Q: The target is a DUF4878 domain-containing protein from Cardiobacterium.

Target sequence: MKKHLFPLIAALAFPLAHAADSALDAARLFFEAVRDQQGAAAVAQLAIPADQRDAFQKMIDNGDITRIFAEHGGIERFSIDETGVKDTQHQLVRVTVHSKDGNSAPFGDILIIHTDDRGWLVDARSF

Starting nanobody, numbered sequentially: DVQLVESGGGLVQPGGSLRLSCAASESGVILPNIAWYRQGPGEQRELVAVITKDGITLYADSVKGRFTISRDNAKNMVYLLMSNLRPEDTAVYYCNRNRLSPWGQGTQVTVSS

Structure prediction before any mutation:
């Protein structure tokens, strides 16, 4: 059954804190939120200890990640590729950052984990 | 950035075994999630296996059942035990923080009769 997704007025806050259907979708949602400096949306896709959540959210909100790519005009998009290294509860996905000036660079092989109550999430231990 | 050093490579006959080691070059560094990669002649570097800091292990299909990644937190080491080696396992092997650390020099594994 497909996940029911409606944008709300509060969509800019926490509209998509729902289970992702695949590891690729979880990674896509997370990295889109990182690109757009939407820290709350990024943390919603992240498996992270509760005491680290606020610091991570602020790092994204403040542009600390996107600033790294400012010399290339900023982040255009992330591409996410399967690595094939996986089991039923874990997948590594390969992330590439594509900057607005055409530069492309590896971002890493990022661990995505399946949780019982929140579906697929990016594992903060990847960072 | 953590600087990683690979060791344990060598020449081995088909069907043989080797254990590779991955260590931080600086003492006192706690190893994070670590992955092994390999690069054969004329090939791109490919992901082989990963172990998380808390011990979850994942493998590429080409090595499942033959390779075992492990860690020893007391010694701050990560290992790749390679068994039933085949000629196609010949490569330079690298460990890395999931493509997030500088690449070391690697360690050569050659499987030949």
């Amino acid at each position: 059954m497909k996940k029911h997704l409606f944008p709300l007025i509060a969509a800019l806050a926490f509209p998509l804190a729902h289970a992702a259907d695949s590891a690729l979708d979880a990674a896509r949602l997370f990295f889109e939120a990182v690109r757009d400096q939407q820290g709350a949306a990024a943390v919603a896709q992240l498996a992270i200890p509760a005491d680290q959540r606020d610091a991570f959210q602020k790092m994204i909100d403040n542009g600390d990640i996107t600033r790294i790519f400012a010399e290339h005009g900023g982040i255009e998009r992330f591409s996410i590729d399967e690595t094939g290294v996986k089991d039923t509860q874990h997948q590594l996905v390969r992330v590439t950052v594509h900057s607005k000036d055409g530069n492309s660079a590896p971002f890493g092989d990022i661990l995505i984990i399946h949780t019982d109550d929140r579906g697929w999430l990016v594992d903060a231990r990847s960072f | 950035d953590v600087q990683l050093v690979e060791s344990g490579g060598g020449l081995v006959q088909p069907g043989g075994s080797l254990r590779l080691s991955c260590a931080a070059s600086e003492s006192g560094v706690i190893l994070p999630n670590i992955a092994w990669y390999r690069q054969g002649p004329g090939e791109q570097r490919e992901l082989v296996a990963v172990i998380t800091k808390d011990g979850i292990t994942l493998y590429a299909d080409s090595v499942k059942g033959r390779f075992t990644i492990s860690r020893d937190n007391a010694k701050n080491m990560v290992y790749l035990l390679m068994s039933n080696l085949r000629p196609e396992d010949t490569a330079v092997y690298y460990c890395n923080r999931n493509r997030l650390s500088p690449w070391g020099q690697g360690t050569q594994v050659t499987v030949s009769s």

All structures and outcomes here come from computation, not from experiment.

What does Leu58→His + Arg99→Ser + Leu100→Met do to the binder?

A: It is strongly disfavored by the calculation, so the starting design remains the reference, the best so far. In that design, binder Leu58 rests against target Val85, Lys86, Asp87 and His90, Arg99 forms a salt bridge with target Asp109, and Leu100 lies on target Gly108. The variant cannot be placed reliably on the target, and no single mutation can be blamed.

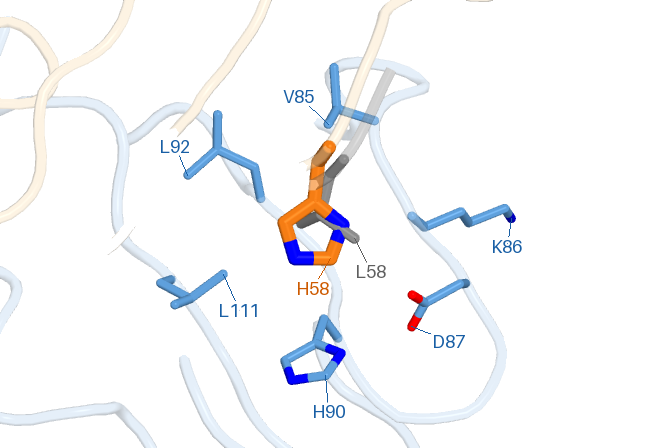
Leu58→His, with the old side chain gray, the new one orange, and target residues including Val85, Lys86 and His90 blue. Throughout, dashed lines are the polar contacts of just the one model drawn; the discussion ignores those that don't recur across predictions.

Q: What about Ile56→Ser + Tyr59→Gln + Arg99→Tyr?

A: This set underperforms badly in silico. Binder Ser56 keeps little of isoleucine's contact with target His90, and position 59 stays marginal. Tyr99 lies against target Pro106 and Gly108 but gives up the salt bridge. Elsewhere, binder Asn98 loses a hydrogen bond to the target backbone and Leu100 leaves Gly108. New contacts from binder Asn33 to target Asp123 and Arg125 apparently do not compensate.

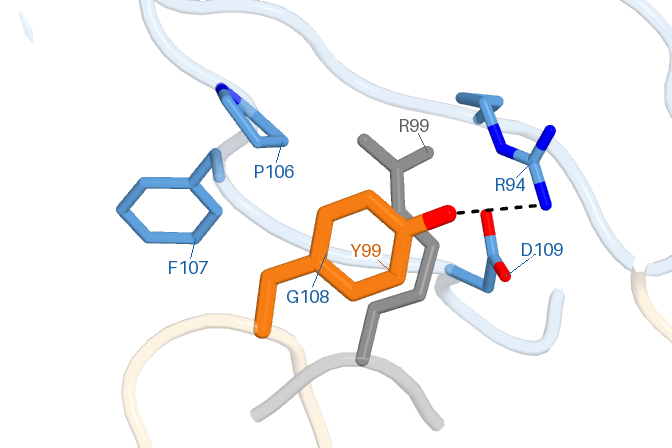
Arg99→Tyr beside target Arg94, Pro106, Gly108 and Asp109.

Q: How does Leu58→Tyr + Tyr59→His + Asn98→His fare?

A: It is predicted to weaken binding greatly. In the reference, binder Leu58 sits against the target's Val85 to Asp87 loop, Tyr59 grazes that loop, and Asn98 hydrogen-bonds to the backbone of target Asp109. The variant has no dependable modelled position, so its contacts cannot explain the drop.

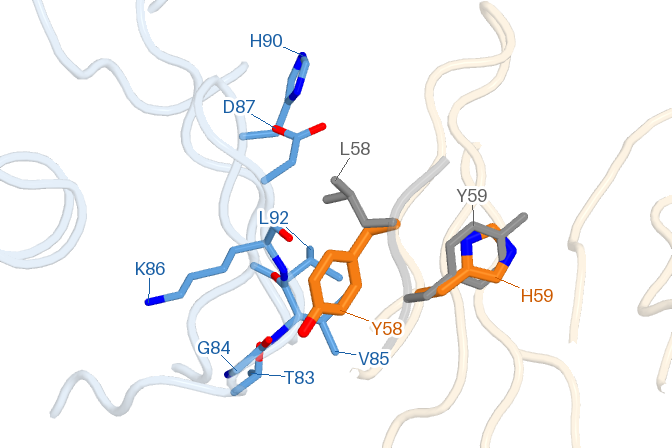
Leu58→Tyr + Tyr59→His laid onto the reference pose, near target Val85, Lys86 and His90.

Q: And Leu58→Phe alone?

A: The calculation disfavors it heavily, again without settling on a binding geometry. Phenylalanine is hydrophobic like leucine, but its rigid ring may be too bulky for the space beside target Val85 and His90. Both earlier variants with a ring at binder position 58 fit that reading, though only this round isolates the position.

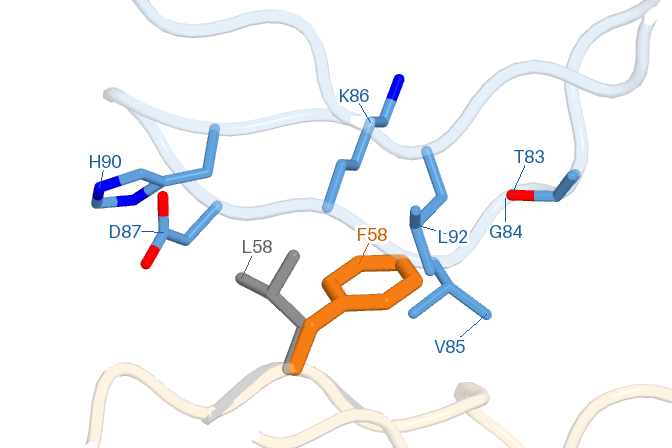
Leu58→Phe superimposed on the reference pose, near target Val85, His90 and Leu92.

Q: What happens with Asn98→Arg?

A: It underperforms the reference in silico. Binder Arg98 keeps the backbone-to-backbone hydrogen bond with target Asp109 and reaches the backbone of target Arg125. However, asparagine's additional bond to the Asp109 backbone disappears, as does binder Leu100's contact with target Gly108. In this setting, the longer side chain seems to cost more than it adds.

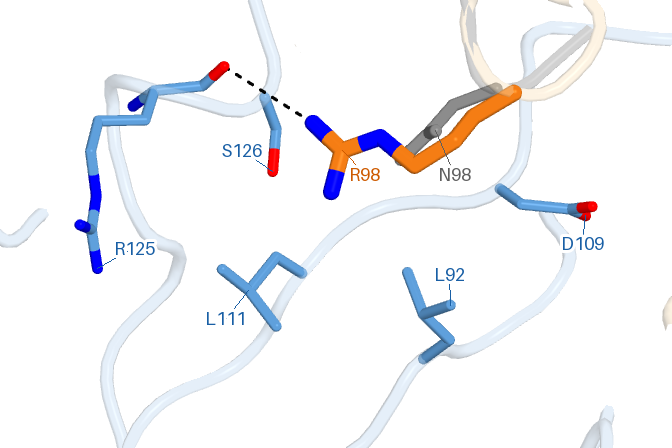
Asn98→Arg with target Asp109, Arg125 and Ser126.

Q: Does Ile56→Leu change anything?

A: Predicted binding is about the same, and the reference stays. Either isomer lies against target His90, suggesting some freedom in hydrophobic shape there. Binder Arg99 also loses its salt bridge to target Asp109 with no evident net cost.

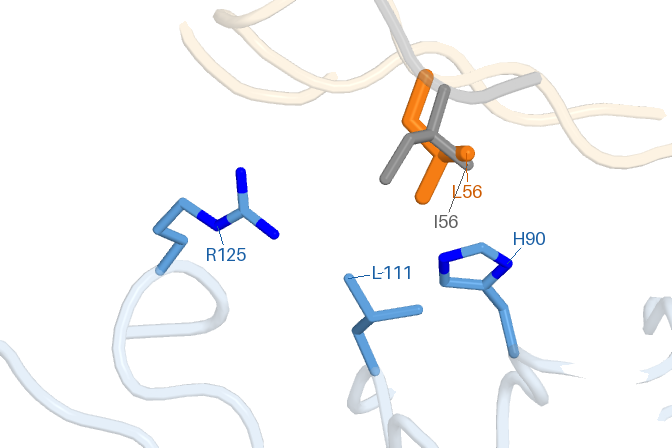
Ile56→Leu near target His90, Leu111 and Arg125.

Q: What comes of Asn33→Met?

A: It is predicted to strengthen binding, and this design becomes the reference. Binder Asn33, in CDR1, only brushes target Arg125 and Ser126, whereas methionine settles against Leu111 and Ser126. A longer, flexible, nonpolar side chain probably reaches hydrophobic surface that the short amide leaves uncovered.

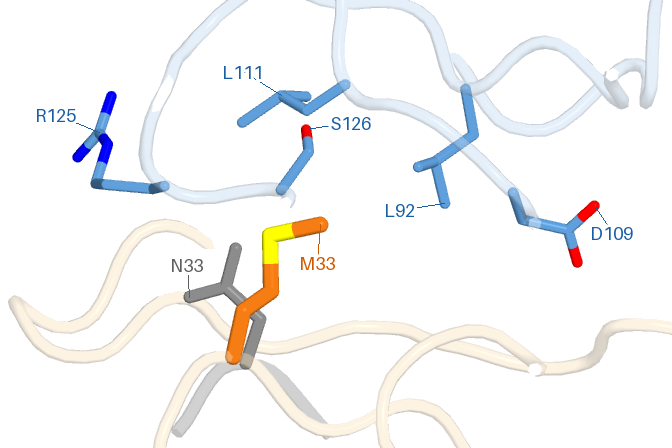
Asn33→Met with target Leu111, Arg125 and Ser126.

Q: With Met33 in place, what does Leu58→Val do?

A: The calculation favors it, so Val58 joins Met33 in the reference. Leucine here contacts target Lys86, Asp87 and His90. Valine keeps Lys86 and His90 and exchanges Asp87 for the nonpolar Val85 and Leu92. Binder Tyr59 also gains a backbone-to-backbone hydrogen bond with target Lys86, and Leu100 picks up target Phe107. The smaller side chain may let CDR2 sit closer, which would also fit the poor showing of rings here.

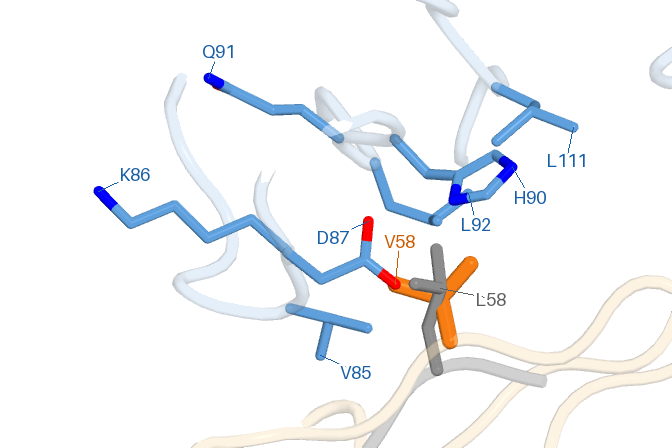
Leu58→Val among target Val85, Lys86, His90 and Leu92.

Q: How does Asp54→Thr compare?

A: It is predicted to weaken binding and is not kept. Binder Asp54, in CDR2, lies against target Arg125 and forms a salt bridge with it. Neutral threonine hardly reaches that arginine, so the lost charge pairing is the likely cause.

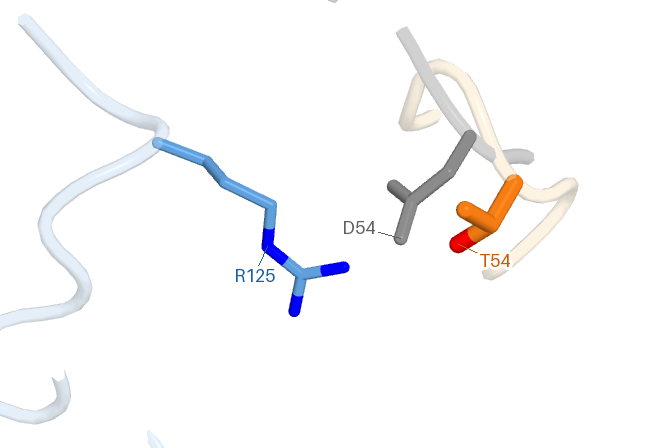
Asp54→Thr opposite target Arg125.

Q: And Tyr59→Arg?

A: The calculation finds little difference, leaving the reference as it is. Binder Arg59 only skims target Val85 and Lys86, and the backbone hydrogen bond to Lys86 is gone. That bond may therefore be a minor part of Val58's benefit.

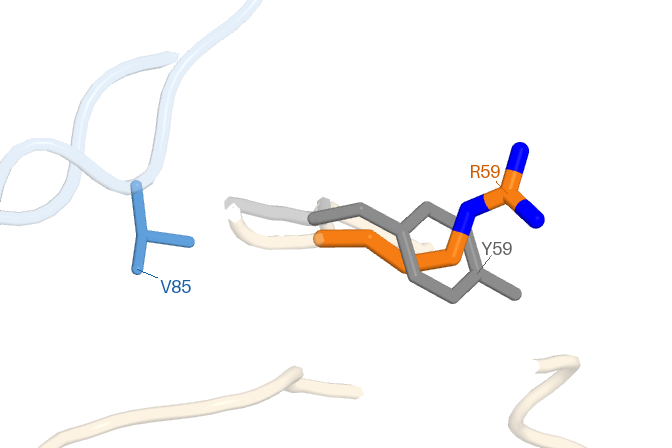
Tyr59→Arg near target Val85.

Q: What is the result of Thr52→Ile + Asp54→Thr + Arg99→Lys?

A: In silico, it underperforms by a wide margin. Binder Ile52 keeps threonine's contact with target Arg125 and adds Leu111, but Thr54 offers Arg125 only a hydrogen bond in place of the salt bridge. Lys99 shifts from target Arg94 and Asp109 to Phe107 and Gly108. Binder Met33, Val58 and Tyr59 also lose their respective links to target Leu111, Leu92 and Lys86. Thr54 probably contributes, given its result alone, but the disruption looks broader.

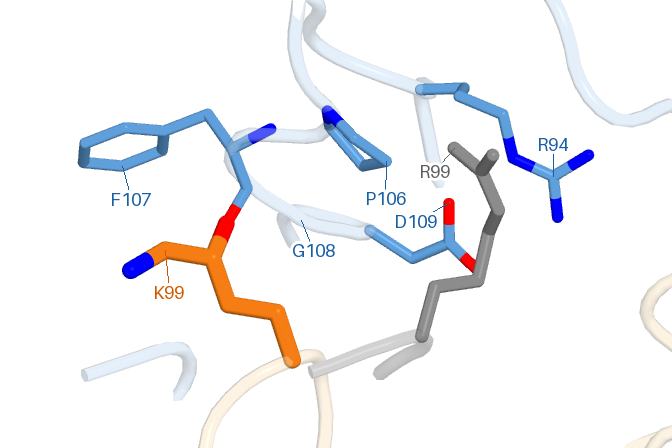
Arg99→Lys beside target Arg94, Phe107, Gly108 and Asp109.

Q: What about Ile56→Pro?

A: It is disfavored by the calculation. Proline makes only glancing contact with target His90 and Arg125, and binder Tyr59 loses its backbone bond to target Lys86. Reduced coverage of His90, also seen with serine, is a plausible reason, and proline's constrained backbone may distort CDR2 as well.

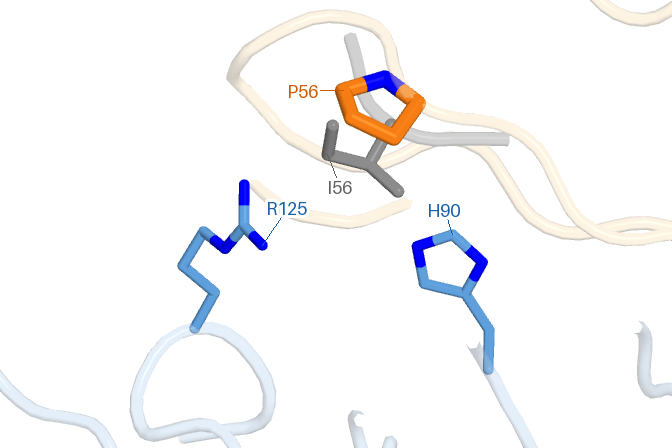
Ile56→Pro with target His90 and Arg125.

Q: How does Leu100→Ile do?

A: It comes out level with the reference in silico and is not adopted. Binder Leu100, in CDR3, covers target Pro106, Phe107 and Gly108, while isoleucine merely grazes Phe107. Those contacts appear to contribute little.

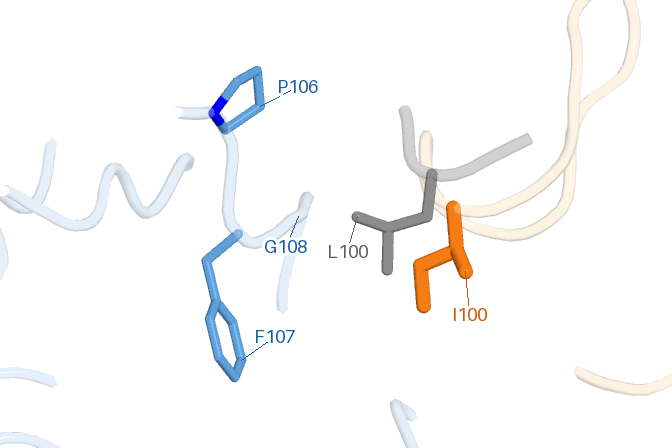
Leu100→Ile beside target Pro106, Phe107 and Gly108.

Q: What does Arg99→Gly do?

A: Predicted binding hardly moves, so the reference keeps Arg99. That arginine touches target Asp109 but also sits against the positively charged target Arg94. Glycine retains only faint contact with Asp109. Losing useful contact and relieving repulsion may roughly cancel.

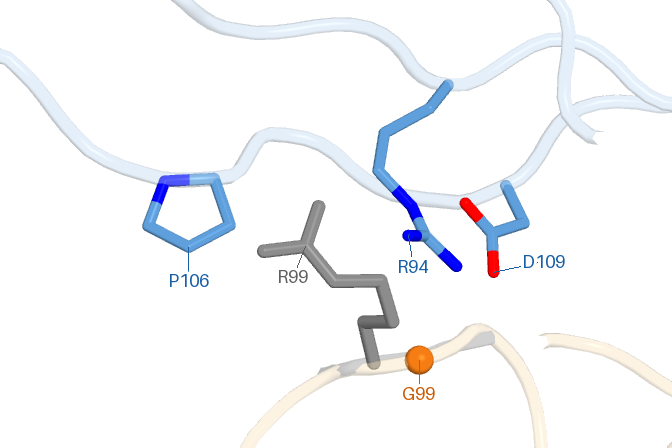
Arg99→Gly near target Arg94, Pro106 and Asp109.

Q: And Leu100→Ser?

A: The calculation has no clear preference, and the reference stands. Small, polar serine makes no lasting contact with the target, which reinforces the inference that leucine's hold on target Pro106 to Gly108 is dispensable.

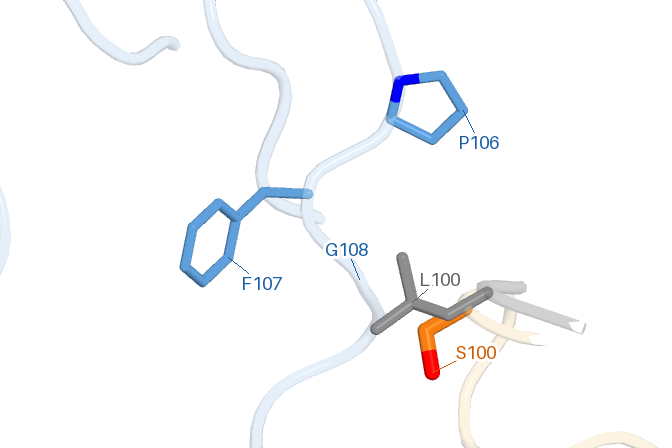
Leu100→Ser with target Pro106, Phe107 and Gly108.

Q: What happens with Leu100→Gln?

A: It performs much like the reference in silico and is not carried forward. Glutamine replaces leucine's nonpolar contacts with a hydrogen bond to the backbone of target Phe107. Binder Asn98 and Arg99 gain contact with target Gly108, while Asn98 loses its backbone pairing with Asp109. CDR3 seems to exchange contacts without net benefit.

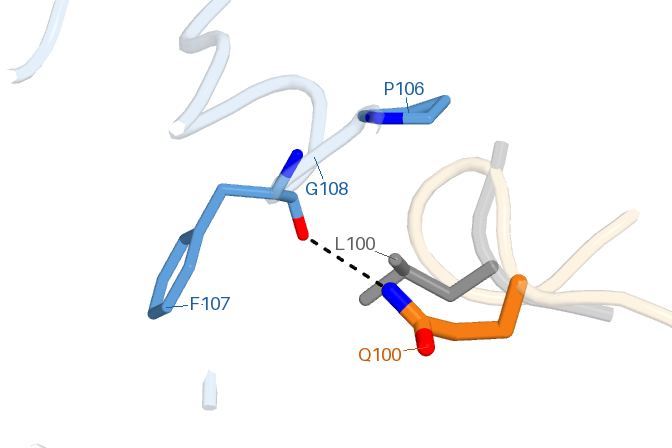
Leu100→Gln alongside target Pro106, Phe107 and Gly108.

Q: How does Val29→Phe fare?

A: Binding is predicted to be essentially unchanged, and Val29 stays. Neither side chain at this binder CDR1 position touches the target consistently, so the added hydrophobic surface presumably has no partner.

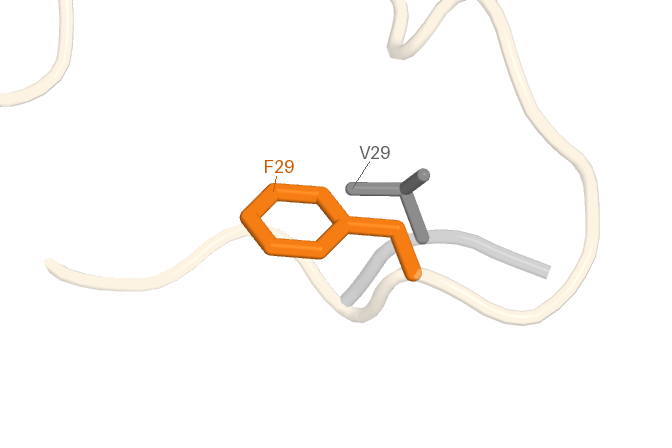
Val29→Phe, with no target residue close enough to be drawn.

Q: What about Ile56→Leu + Asn98→Arg + Arg99→Gly?

A: This combination outperforms the reference in silico and replaces it. Binder Leu56 maintains contact with target His90. Arg98 keeps the backbone pairing with target Asp109, trades asparagine's bond to the Ser126 backbone for one to the Phe107 backbone, and lies against Ile110. Gly99 barely reaches Asp109 and removes the positive charge beside target Arg94.

Singly, Leu56 and Gly99 make little difference, and Arg98 is disfavored in the starting design. Glycine might give the neighboring arginine room to settle differently, but Met33 and Val58 are also present now, so no one mutation can take the credit.

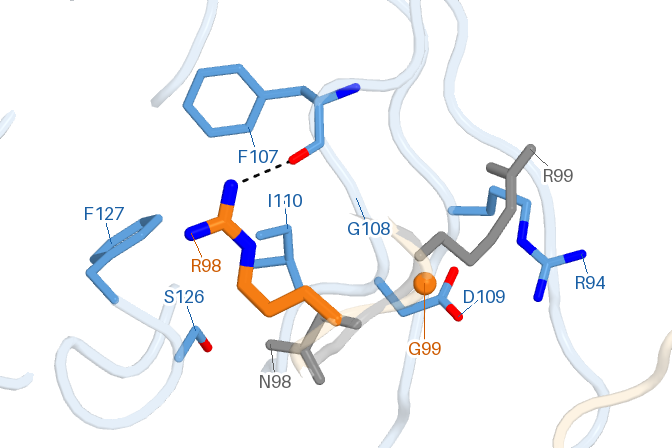
Asn98→Arg + Arg99→Gly among target Arg94, Phe107, Asp109 and Ile110.

Q: Which design is best overall?

A: The one carrying Asn33→Met + Ile56→Leu + Leu58→Val + Asn98→Arg + Arg99→Gly. The calculation strongly favors it over the start and models its interface with confidence.

Final sequence: DVQLVESGGGLVQPGGSLRLSCAASESGVILPMIAWYRQGPGEQRELVAVITKDGLTVYADSVKGRFTISRDNAKNMVYLLMSNLRPEDTAVYYCNRRGLSPWGQGTQVTVSS

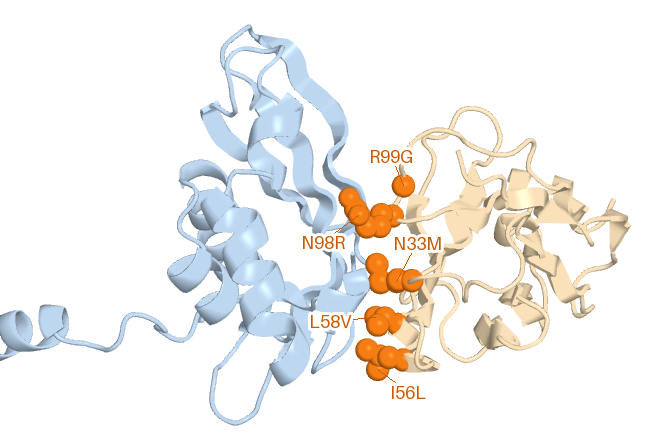
The final complex, with the target pale blue, the binder pale orange, and side chains that differ from the start as orange spheres.

Q: What does this target want from a binder?

A: The predictions favor compact hydrophobic side chains over target Val85, His90 and Leu92, particularly valine at binder position 58 and leucine or isoleucine at 56. They also favor methionine at 33 near target Ser126, and aspartate at 54 to pair with target Arg125. In CDR3, position 98 pairs with the backbone of target Asp109, with arginine favored in the design that also has Leu56 and Gly99.

Binder Leu47 and Val50 cover target Leu92, while Tyr37 and Lys64 hydrogen-bond to target Asp109 and the Lys86 backbone respectively, though no round tests them. Binder positions 29, 59 and 100 tolerate the single mutations tried.

The predictions argue against a ring at 58, proline at 56, losing the negative charge at 54, and assuming that Arg98 helps on its own.